The target is phosphoenolpyruvate--glycerone phosphotransferase.

Target sequence: MDINTTKQHLLELENTFKEQEDTLTELDRAIGDGDHGVNMLRGFENLKDKVDDSSMKNLFKSTGMTLMSNIGGASGPLYGFSFVKMAEVVSDDIDHDNLVTLLETFTEAIAKRGKVELNEKTMYDVVARTFEAVKADEKVNLERLQSFADETIDMVATKGRASYYKEASKGYMDPGAQSMVYVLNALIGDER

Starting minibinder: MTKDQKEIVAIAQAMVKGIDATDEQLDEMDDDELRVFGQLVEFLKANGYDLKPFESLIEELFS

In silico complex, binder last:
């Protein structure tokens, strides 16, 4: 996937988060503070004026800095840090091997900043399972990504604001897991 | 500004000049510091890399 296609997928996330703002807000109201959809949209609506497409490294770096600055809440540092880390390993043409390296870097960055492990009902549950599937040369389309997020429904949250609900968080999709579906779909591209 | 805050400002100034923050520098920033770091980089790009006129604004970002 070349620089222009990757840029188009990242910029299209503005429209995705506009369309999904109410959905993410309803998910966040159930086990959070009801601002996740607004925060994610604010980050991605700022990309078009701030990205640097002179190289794939600069595209990822400028995306990371924009998200770090504008998303707000805990997701801003998580996505911002992750994109800056991925910028150090991304190629100007993302092939399968580079996608595996990017997803590994993304997974490690989220684990490090969020201090999370699998099955804690977070965005980590989606990115970590996506990394393992792509590393195993499995096809990961939007339906598969959504299935990883759906698995958070029955988890008990141990991190973030949802952890205040404890066992009461079961039965509710994690809004961070849902938004990670959209971000990963943009990065994977042709393997939909 | 504290010593740590001045260091974050210096890292942001270097980054807009093409000297990326190191893994150790990013790892030592907490979530609030990373957000402010991102805001400083955006601000420096928009305002020609000179922070002198804006020192009070920078201190408010860390508040």
């Amino acid at each position: 996937m070349d620089i222009n296609t990757t840029k188009q997928h990242l910029l299209e996330l503005e429209n995705t988060f506009k369309e999904q703002e109410d959905t993410l807000t309803e998910l966040d109201r159930a086990i959070g503070d009801g601002d996740h959809g607004v925060n994610m949209l604010r980050g991605f609506e700022n990309l078009k004026d701030k990205v640097d497409d002179s190289s794939m490294k600069n595209l990822f770096k400028s995306t990371g800095m924009t998200l770090m600055s504008n998303i707000g809440g805990a997701s801003g540092p998580l996505y911002g840090f992750s994109f800056v880390k991925m910028a150090e390993v991304v190629s100007d043409d993302i092939d399968h091997d580079n996608l595996v390296t990017l997803l590994e870097t993304f997974t490690e960055a989220i684990a490090k900043r969020g201090k999370v492990e699998l099955n804690e009902k977070t965005m980590y549950d989606v990115v970590a399972r996506t990394f393992e599937a792509v590393k195993a040369d499995e096809k990961v389309n939007l339906e598969r990504l959504q299935s990883f997020a759906d698995e958070t429904i029955d988890m008990v949250a141990t991190k973030g604001r949802a952890s205040y609900y404890k066992e009461a968080s079961k039965g509710y999709m994690d809004p961070g897991a849902q938004s990670m579906v959209y971000v990963l779909n943009a990065l994977i591209g042709d393997e939909r | 500004m504290t010593k740590d805050q001045k260091e974050i400002v210096a890292i942001a100034q270097a980054m807009v000049k093409g000297i990326d923050a190191t893994d150790e520098q990013l790892d030592e920033m907490d979530d609030d510091e990373l957000r402010v770091f991102g805001q400083l980089v955006e601000f420096l790009k928009a305002n020609g890399y000179d922070l002198k006129p804006f020192e009070s604004l920078i201190e408010e970002l860390f508040s």

Every structure and outcome here comes from computation, and none has been measured.

## E42L

In the binder's third helix, E42 forms a salt bridge with target K50 and hydrogen bonds with target S69 and N70. Does E42L make the binder bind better?

Yes, predicted binding goes up. L42 rests against target K50 and M65, the backbone of binder G38 and Q39 gains hydrogen bonds to target S69, and binder K45 pairs with target D52. Leucine may suit the hydrocarbon parts of lysine and methionine, letting the helix settle. This mutant becomes the working design.

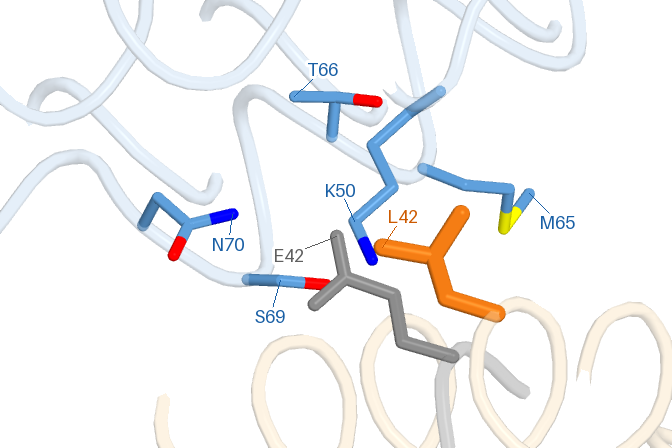
E42L, with the old side chain gray, the new one orange, and target K50, M65, T66, S69 and N70 blue. Here and below, any dashes link polar atoms that lie close in one sampled model; some don't hold up in repeat predictions, and the text doesn't count them.

## D30T

Binder D30 sits in a loop and only grazes target R113. What is the verdict on D30T?

Neutral, by prediction. T30 grazes the same arginine, and a new backbone hydrogen bond from binder L26 to target R113 brings no clear benefit. We keep D30.

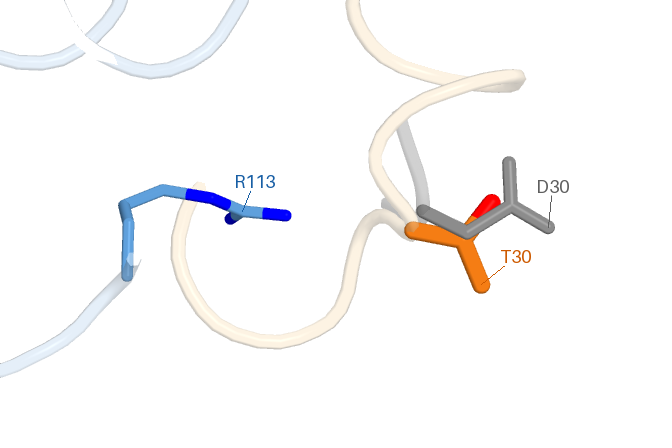
D30T beside target R113.

## D20L+D30P+L34F

Binder D20, in a loop, forms salt bridges with target K57 and K61. Binder D30 brushes target R113, while L34 in the binder's third helix lies against target M68, P77 and R113. Is D20L+D30P+L34F a stronger binder than the working design?

No, it is predicted to be far weaker, with no reliable placement on the target. Lost salt bridges, a stiffened loop or an oversized ring could each be responsible. We keep none of the mutations.

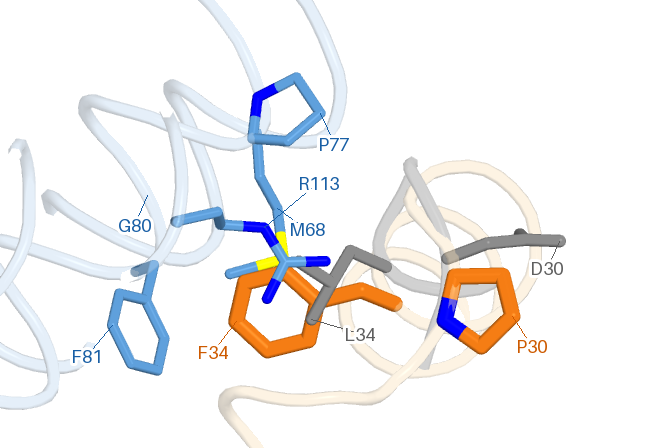
L34F and D30P with target M68, P77, G80, F81 and R113.

## M15V+G38Y

M15 in the binder's first helix touches target K61 and M65, and G38 in its third hydrogen-bonds through the backbone to target S69. Does M15V+G38Y impair binding?

Yes, modelled binding is severely impaired, and the binder's position becomes uncertain. Valine may lack methionine's reach, or tyrosine may not fit where glycine lets the helix approach closely. Both are dropped.

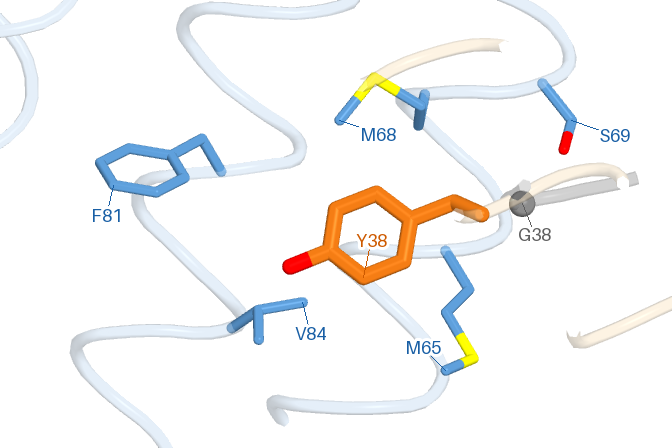
G38Y among target M65, M68, S69, F81 and V84.

## L26M+D31Y

L26 in the binder's second helix leans on target F81. D31 in its third touches target P77 and forms a salt bridge with target R113. Does binding rise after L26M+D31Y?

No, predicted binding falls sharply, and no trustworthy complex emerges. Tyrosine cannot replace aspartate's charge, a plausible cost, though the more flexible methionine may also contribute. The working design stands.

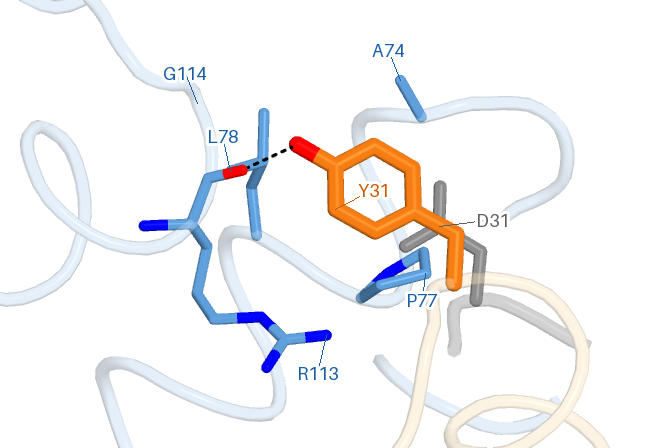
D31Y with target A74, P77, L78, R113 and G114.

## A21P+Q39K

Binder A21, in a loop, has no lasting target contact, while binder Q39 meets target S69 through packing and a backbone hydrogen bond. Does A21P+Q39K make binding better?

Yes, computed binding goes up, and both mutations join the working design. K39 keeps glutamine's contacts, and P21 just reaches target E88, whose like-charged neighbour on the binder is now D23 instead of D20. These contacts explain little. Proline may steady the loop, but neither mutation is tested alone.

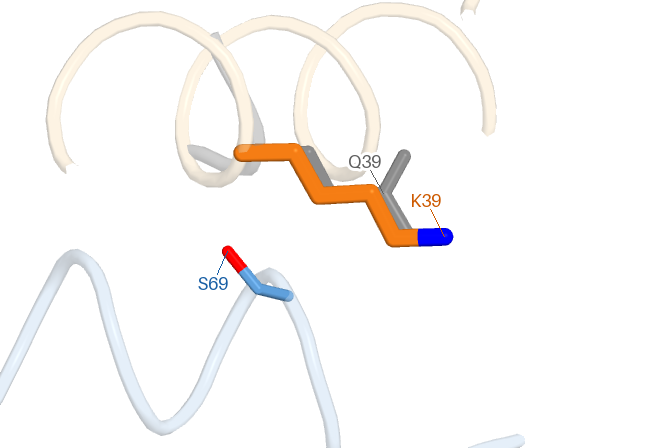
Q39K beside target S69.

## D20Q+R35K+K39E

Binder D20 pairs with target K57 and K61. On the binder's third helix, R35 skims target M68, S69, I71 and G73, and K39 holds target S69. What is the verdict on D20Q+R35K+K39E?

Strongly detrimental in the prediction. Q20 still touches target K61, but both salt bridges are gone. K35 and E39 lie against target S69, without the backbone hydrogen bond from position 39. Either loss could matter, and we discard the mutant.

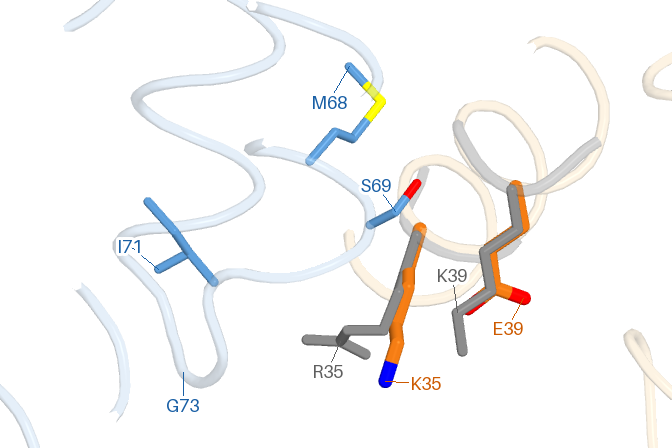
R35K and K39E with target M68, S69, I71 and G73.

## D27W+L34E+L42T

D27 in the binder's second helix forms a salt bridge with target K112. Binder L34 covers target M68, P77 and R113, and binder L42 meets target K50 and M65. Is D27W+L34E+L42T stronger than the working design?

No, it is expected to be much weaker, and its docking is unreliable. Putting a charge against methionine and proline is probably costly, although losing the salt bridge or the leucine at 42 may hurt too. Nothing carries forward.

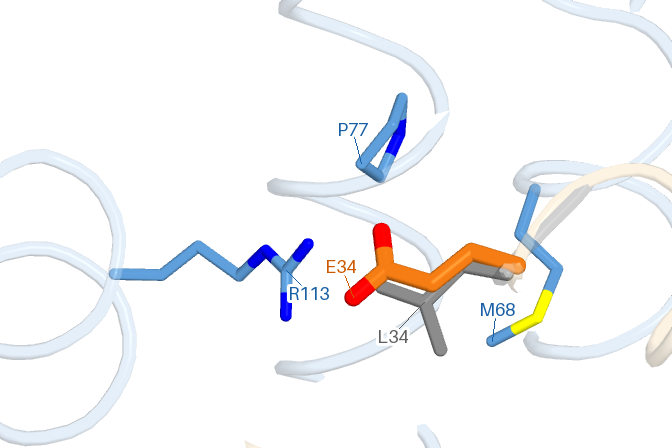
L34E laid onto the earlier design's pose, with target M68, P77 and R113.

## K39R+L42F

Binder K39 contacts target S69, and binder L42 sits against target K50 and M65. Does K39R+L42F impair binding?

Yes, predicted binding suffers badly. R39 adds a hydrogen bond to the backbone of target S69, and F42 also reaches target T66, but binder K45 loses its salt bridge with target D52. Perhaps the larger side chains shift the helix. Added contacts need not mean a better fit, and we keep K39 and L42.

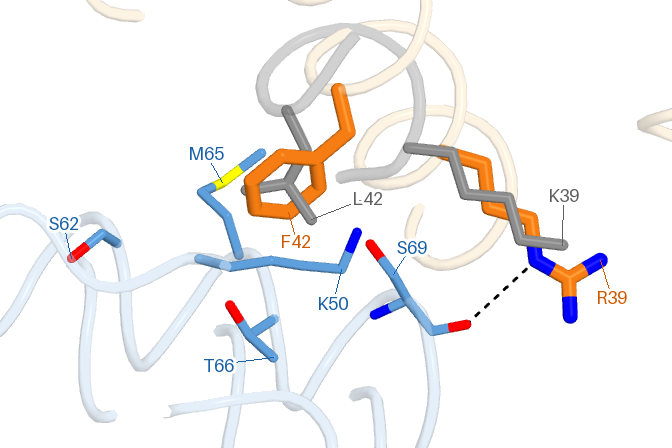
L42F and K39R with target K50, S62, M65, T66 and S69.

## M15Y+D23Y+R35F

Binder M15 rests on target K61 and M65. D23, in the binder's second helix, pairs with target K85 near target E88, and binder R35 lightly touches the stretch around target S69. Does binding rise with M15Y+D23Y+R35F?

No, modelled binding drops steeply, leaving no dependable arrangement to inspect. The rings may crowd the interface, and removing D23 sacrifices a salt bridge along with any repulsion. We set this mutant aside.

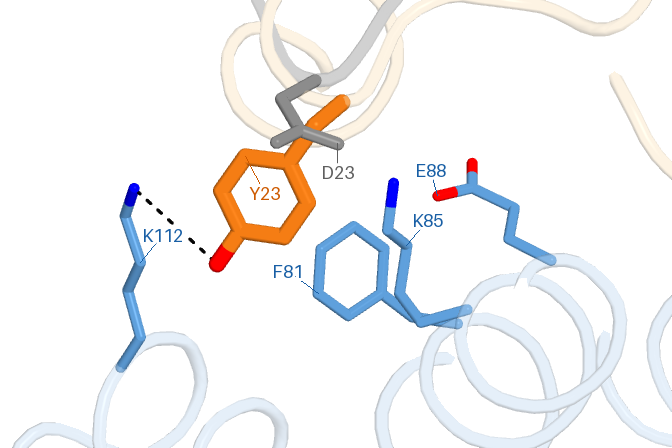
D23Y with target F81, K85, E88 and K112.

## L26K+D30A+K39L

Binder L26 lies on target F81, binder D30 grazes target R113, and binder K39 engages target S69. Does L26K+D30A+K39L help the binder bind?

No, it is predicted to bind far worse, and it cannot be placed with confidence. Lysine may be a poor substitute for leucine against the target's phenylalanine, but the other mutations cannot be cleared. All are left behind.

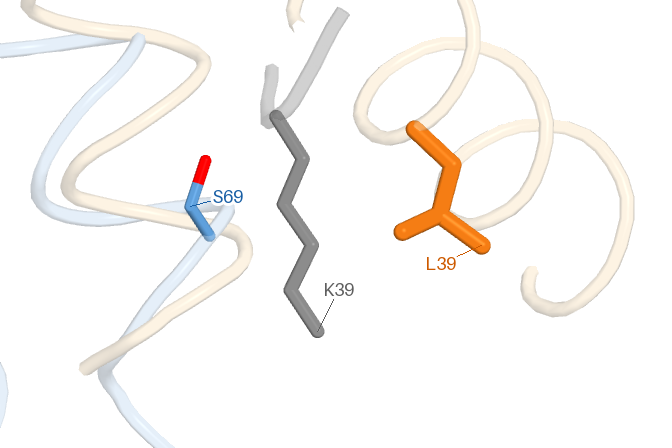
K39L laid onto the earlier design's pose, beside target S69.

## R35W

Binder R35 makes only glancing contact with target M68, S69, I71 and G73. What is the verdict on R35W?

Detrimental, as computed. W35 packs against target S69 and hydrogen-bonds to its backbone, as binder K39 now does too, but binder L34 loses touch with target P77. The bulky ring may win local contacts at the expense of neighbouring packing. R35 stays.

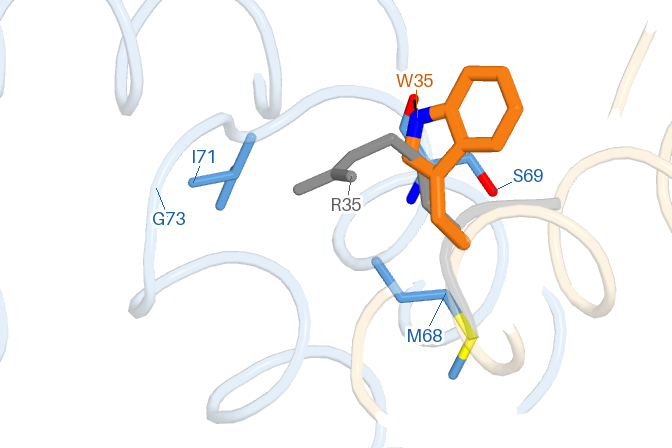
R35W with target M68, S69, I71 and G73.

## D30T+L40I+L57Y

Binder D30 brushes target R113, while L40 and L57, in the binder's third and fourth helices, make no consistent target contact. Is D30T+L40I+L57Y stronger than the working design?

Yes, it is predicted to be stronger, and we adopt all three mutations. T30 makes a backbone hydrogen bond to target R113, while I40 and Y57 stay off the interface. Since D30T alone is neutral in an earlier design, the gain may come from the other two adjusting the fold, or from the combination.

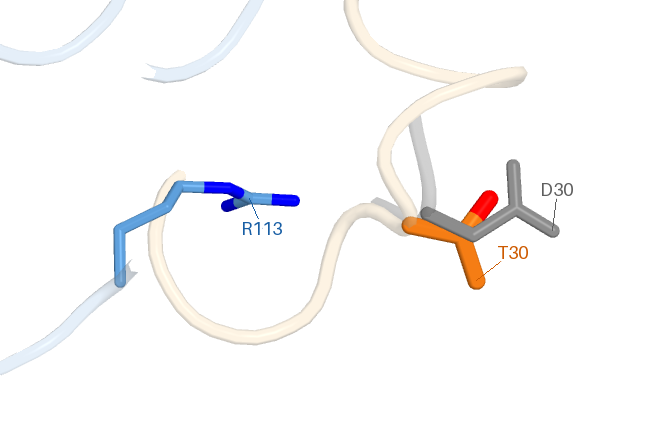
D30T next to target R113.

## E28S+P53A

Neither E28 in the binder's second helix nor P53 in its fourth touches the target steadily. Does E28S+P53A impair binding?

No, it improves predicted binding, and both mutations are kept. S28 and A53 also lack steady contacts, so the interface does not explain the gain. Alanine generally suits a helix better than proline, which might help the fold.

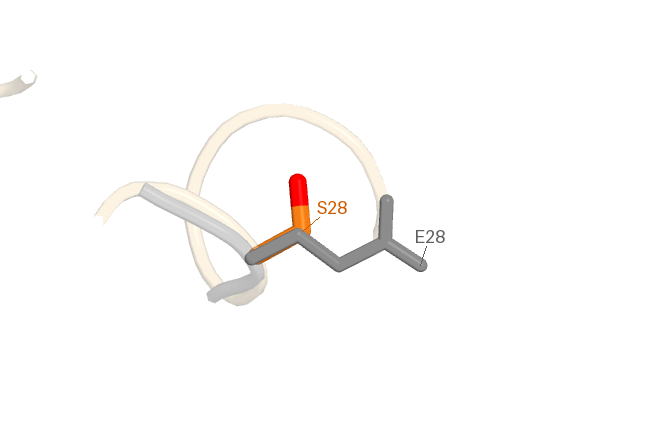
E28S, with no target residue close enough to draw.

## M29E+T30W+G38K

In the binder's loop, M29 hydrogen-bonds through its backbone to target R113, which T30 now only skims. The backbone of binder G38 bonds to target S69. Does binding rise after M29E+T30W+G38K?

No, computed binding falls a long way, with no convincing bound structure. Both mutants that enlarge G38 fare badly, suggesting little room there, though each carries other mutations. The working design is unchanged.

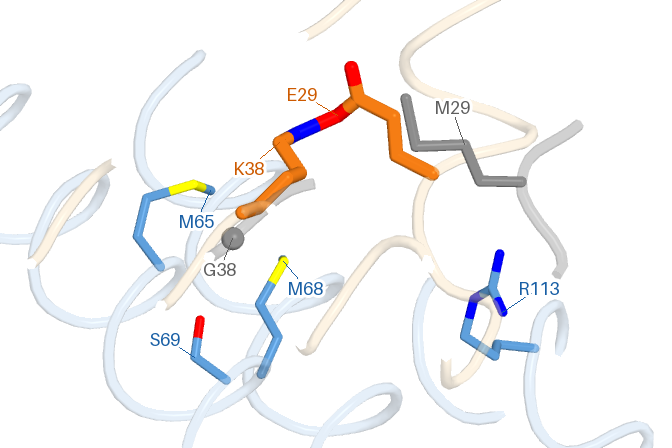
G38K and M29E laid onto the earlier design's pose, with target M65, M68, S69 and R113.

## D20L+D31P

Binder D20 pairs with target K57 and K61, and binder D31 with target R113 while touching target P77. Does D20L+D31P make binding better?

No, predicted binding is much worse. The binder sits differently, with L20 on target M65, M68 and V84, and P31 on target K115. The lost salt bridges probably help set its orientation, and we retain both aspartates.

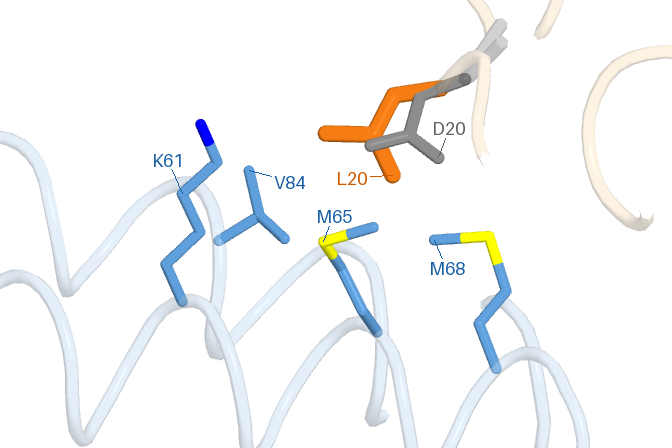
D20L with target K61, M65, M68 and V84, the old binder laid onto the new pose.

## D27W+T30Q+L34V

Binder D27 now touches target F81 and forms salt bridges with target K85 and K112. Binder T30 grazes target R113, and binder L34 contacts target M68, P77, F81 and R113. What is the verdict on D27W+T30Q+L34V?

Highly detrimental to modelled binding. W27 spreads over target F81, K85, A109, K112 and R113 without the salt bridges, Q30 changes little, and V34 no longer reaches target R113. Binder M15 and F37 gain contacts, but binder L26 loses target V84, and binder R35 loses target G73 and P77. The added packing apparently cannot repay these losses, so we decline the mutant.

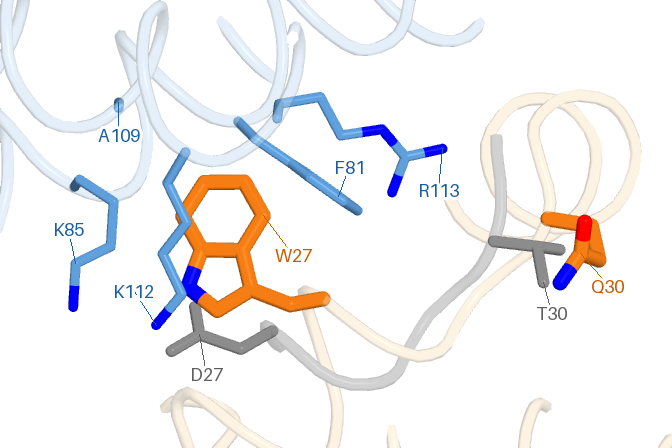
D27W and T30Q with target F81, K85, A109, K112 and R113.

## What does this target want?

The best design carries A21P+E28S+D30T+Q39K+L40I+E42L+P53A+L57Y. It is predicted to bind far better than the start, with a confidently modelled interface.

Final sequence: MTKDQKEIVAIAQAMVKGIDPTDEQLDSMTDDELRVFGKIVLFLKANGYDLKAFESYIEELFS

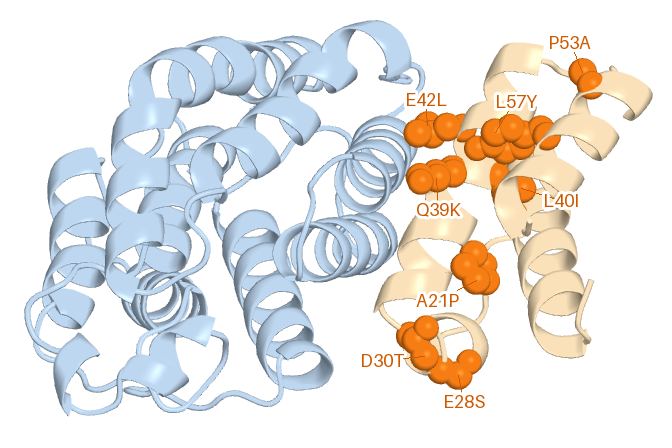
The final complex, with the target pale blue, the binder pale orange and side chains that differ from the start as orange spheres.

The predictions favor nonpolar packing flanked by charge pairs. Binder M15, F37, V41 and L42 gather around target M65, while binder L26 and L34 cover the patch around target F81. Leucine in place of glutamate at 42 is the only gain traced to a single mutation.

Around these patches, they favor aspartates at binder positions 20, 23, 27 and 31, facing target K57, K61, K85, K112 and R113, with binder K45 opposite target D52. Binder G38 and K39 offer backbone hydrogen bonds to target S69, as binder M29 does to target R113. Position 38 probably needs to stay small, and arginine does better than tryptophan at 35.

Mutations away from the interface may also help. At the interface, with the caution that most mutations come in groups, the predictions favor designs that avoid removing those aspartates, putting charge at 26 or 34, or adding large rings where the fit is already close.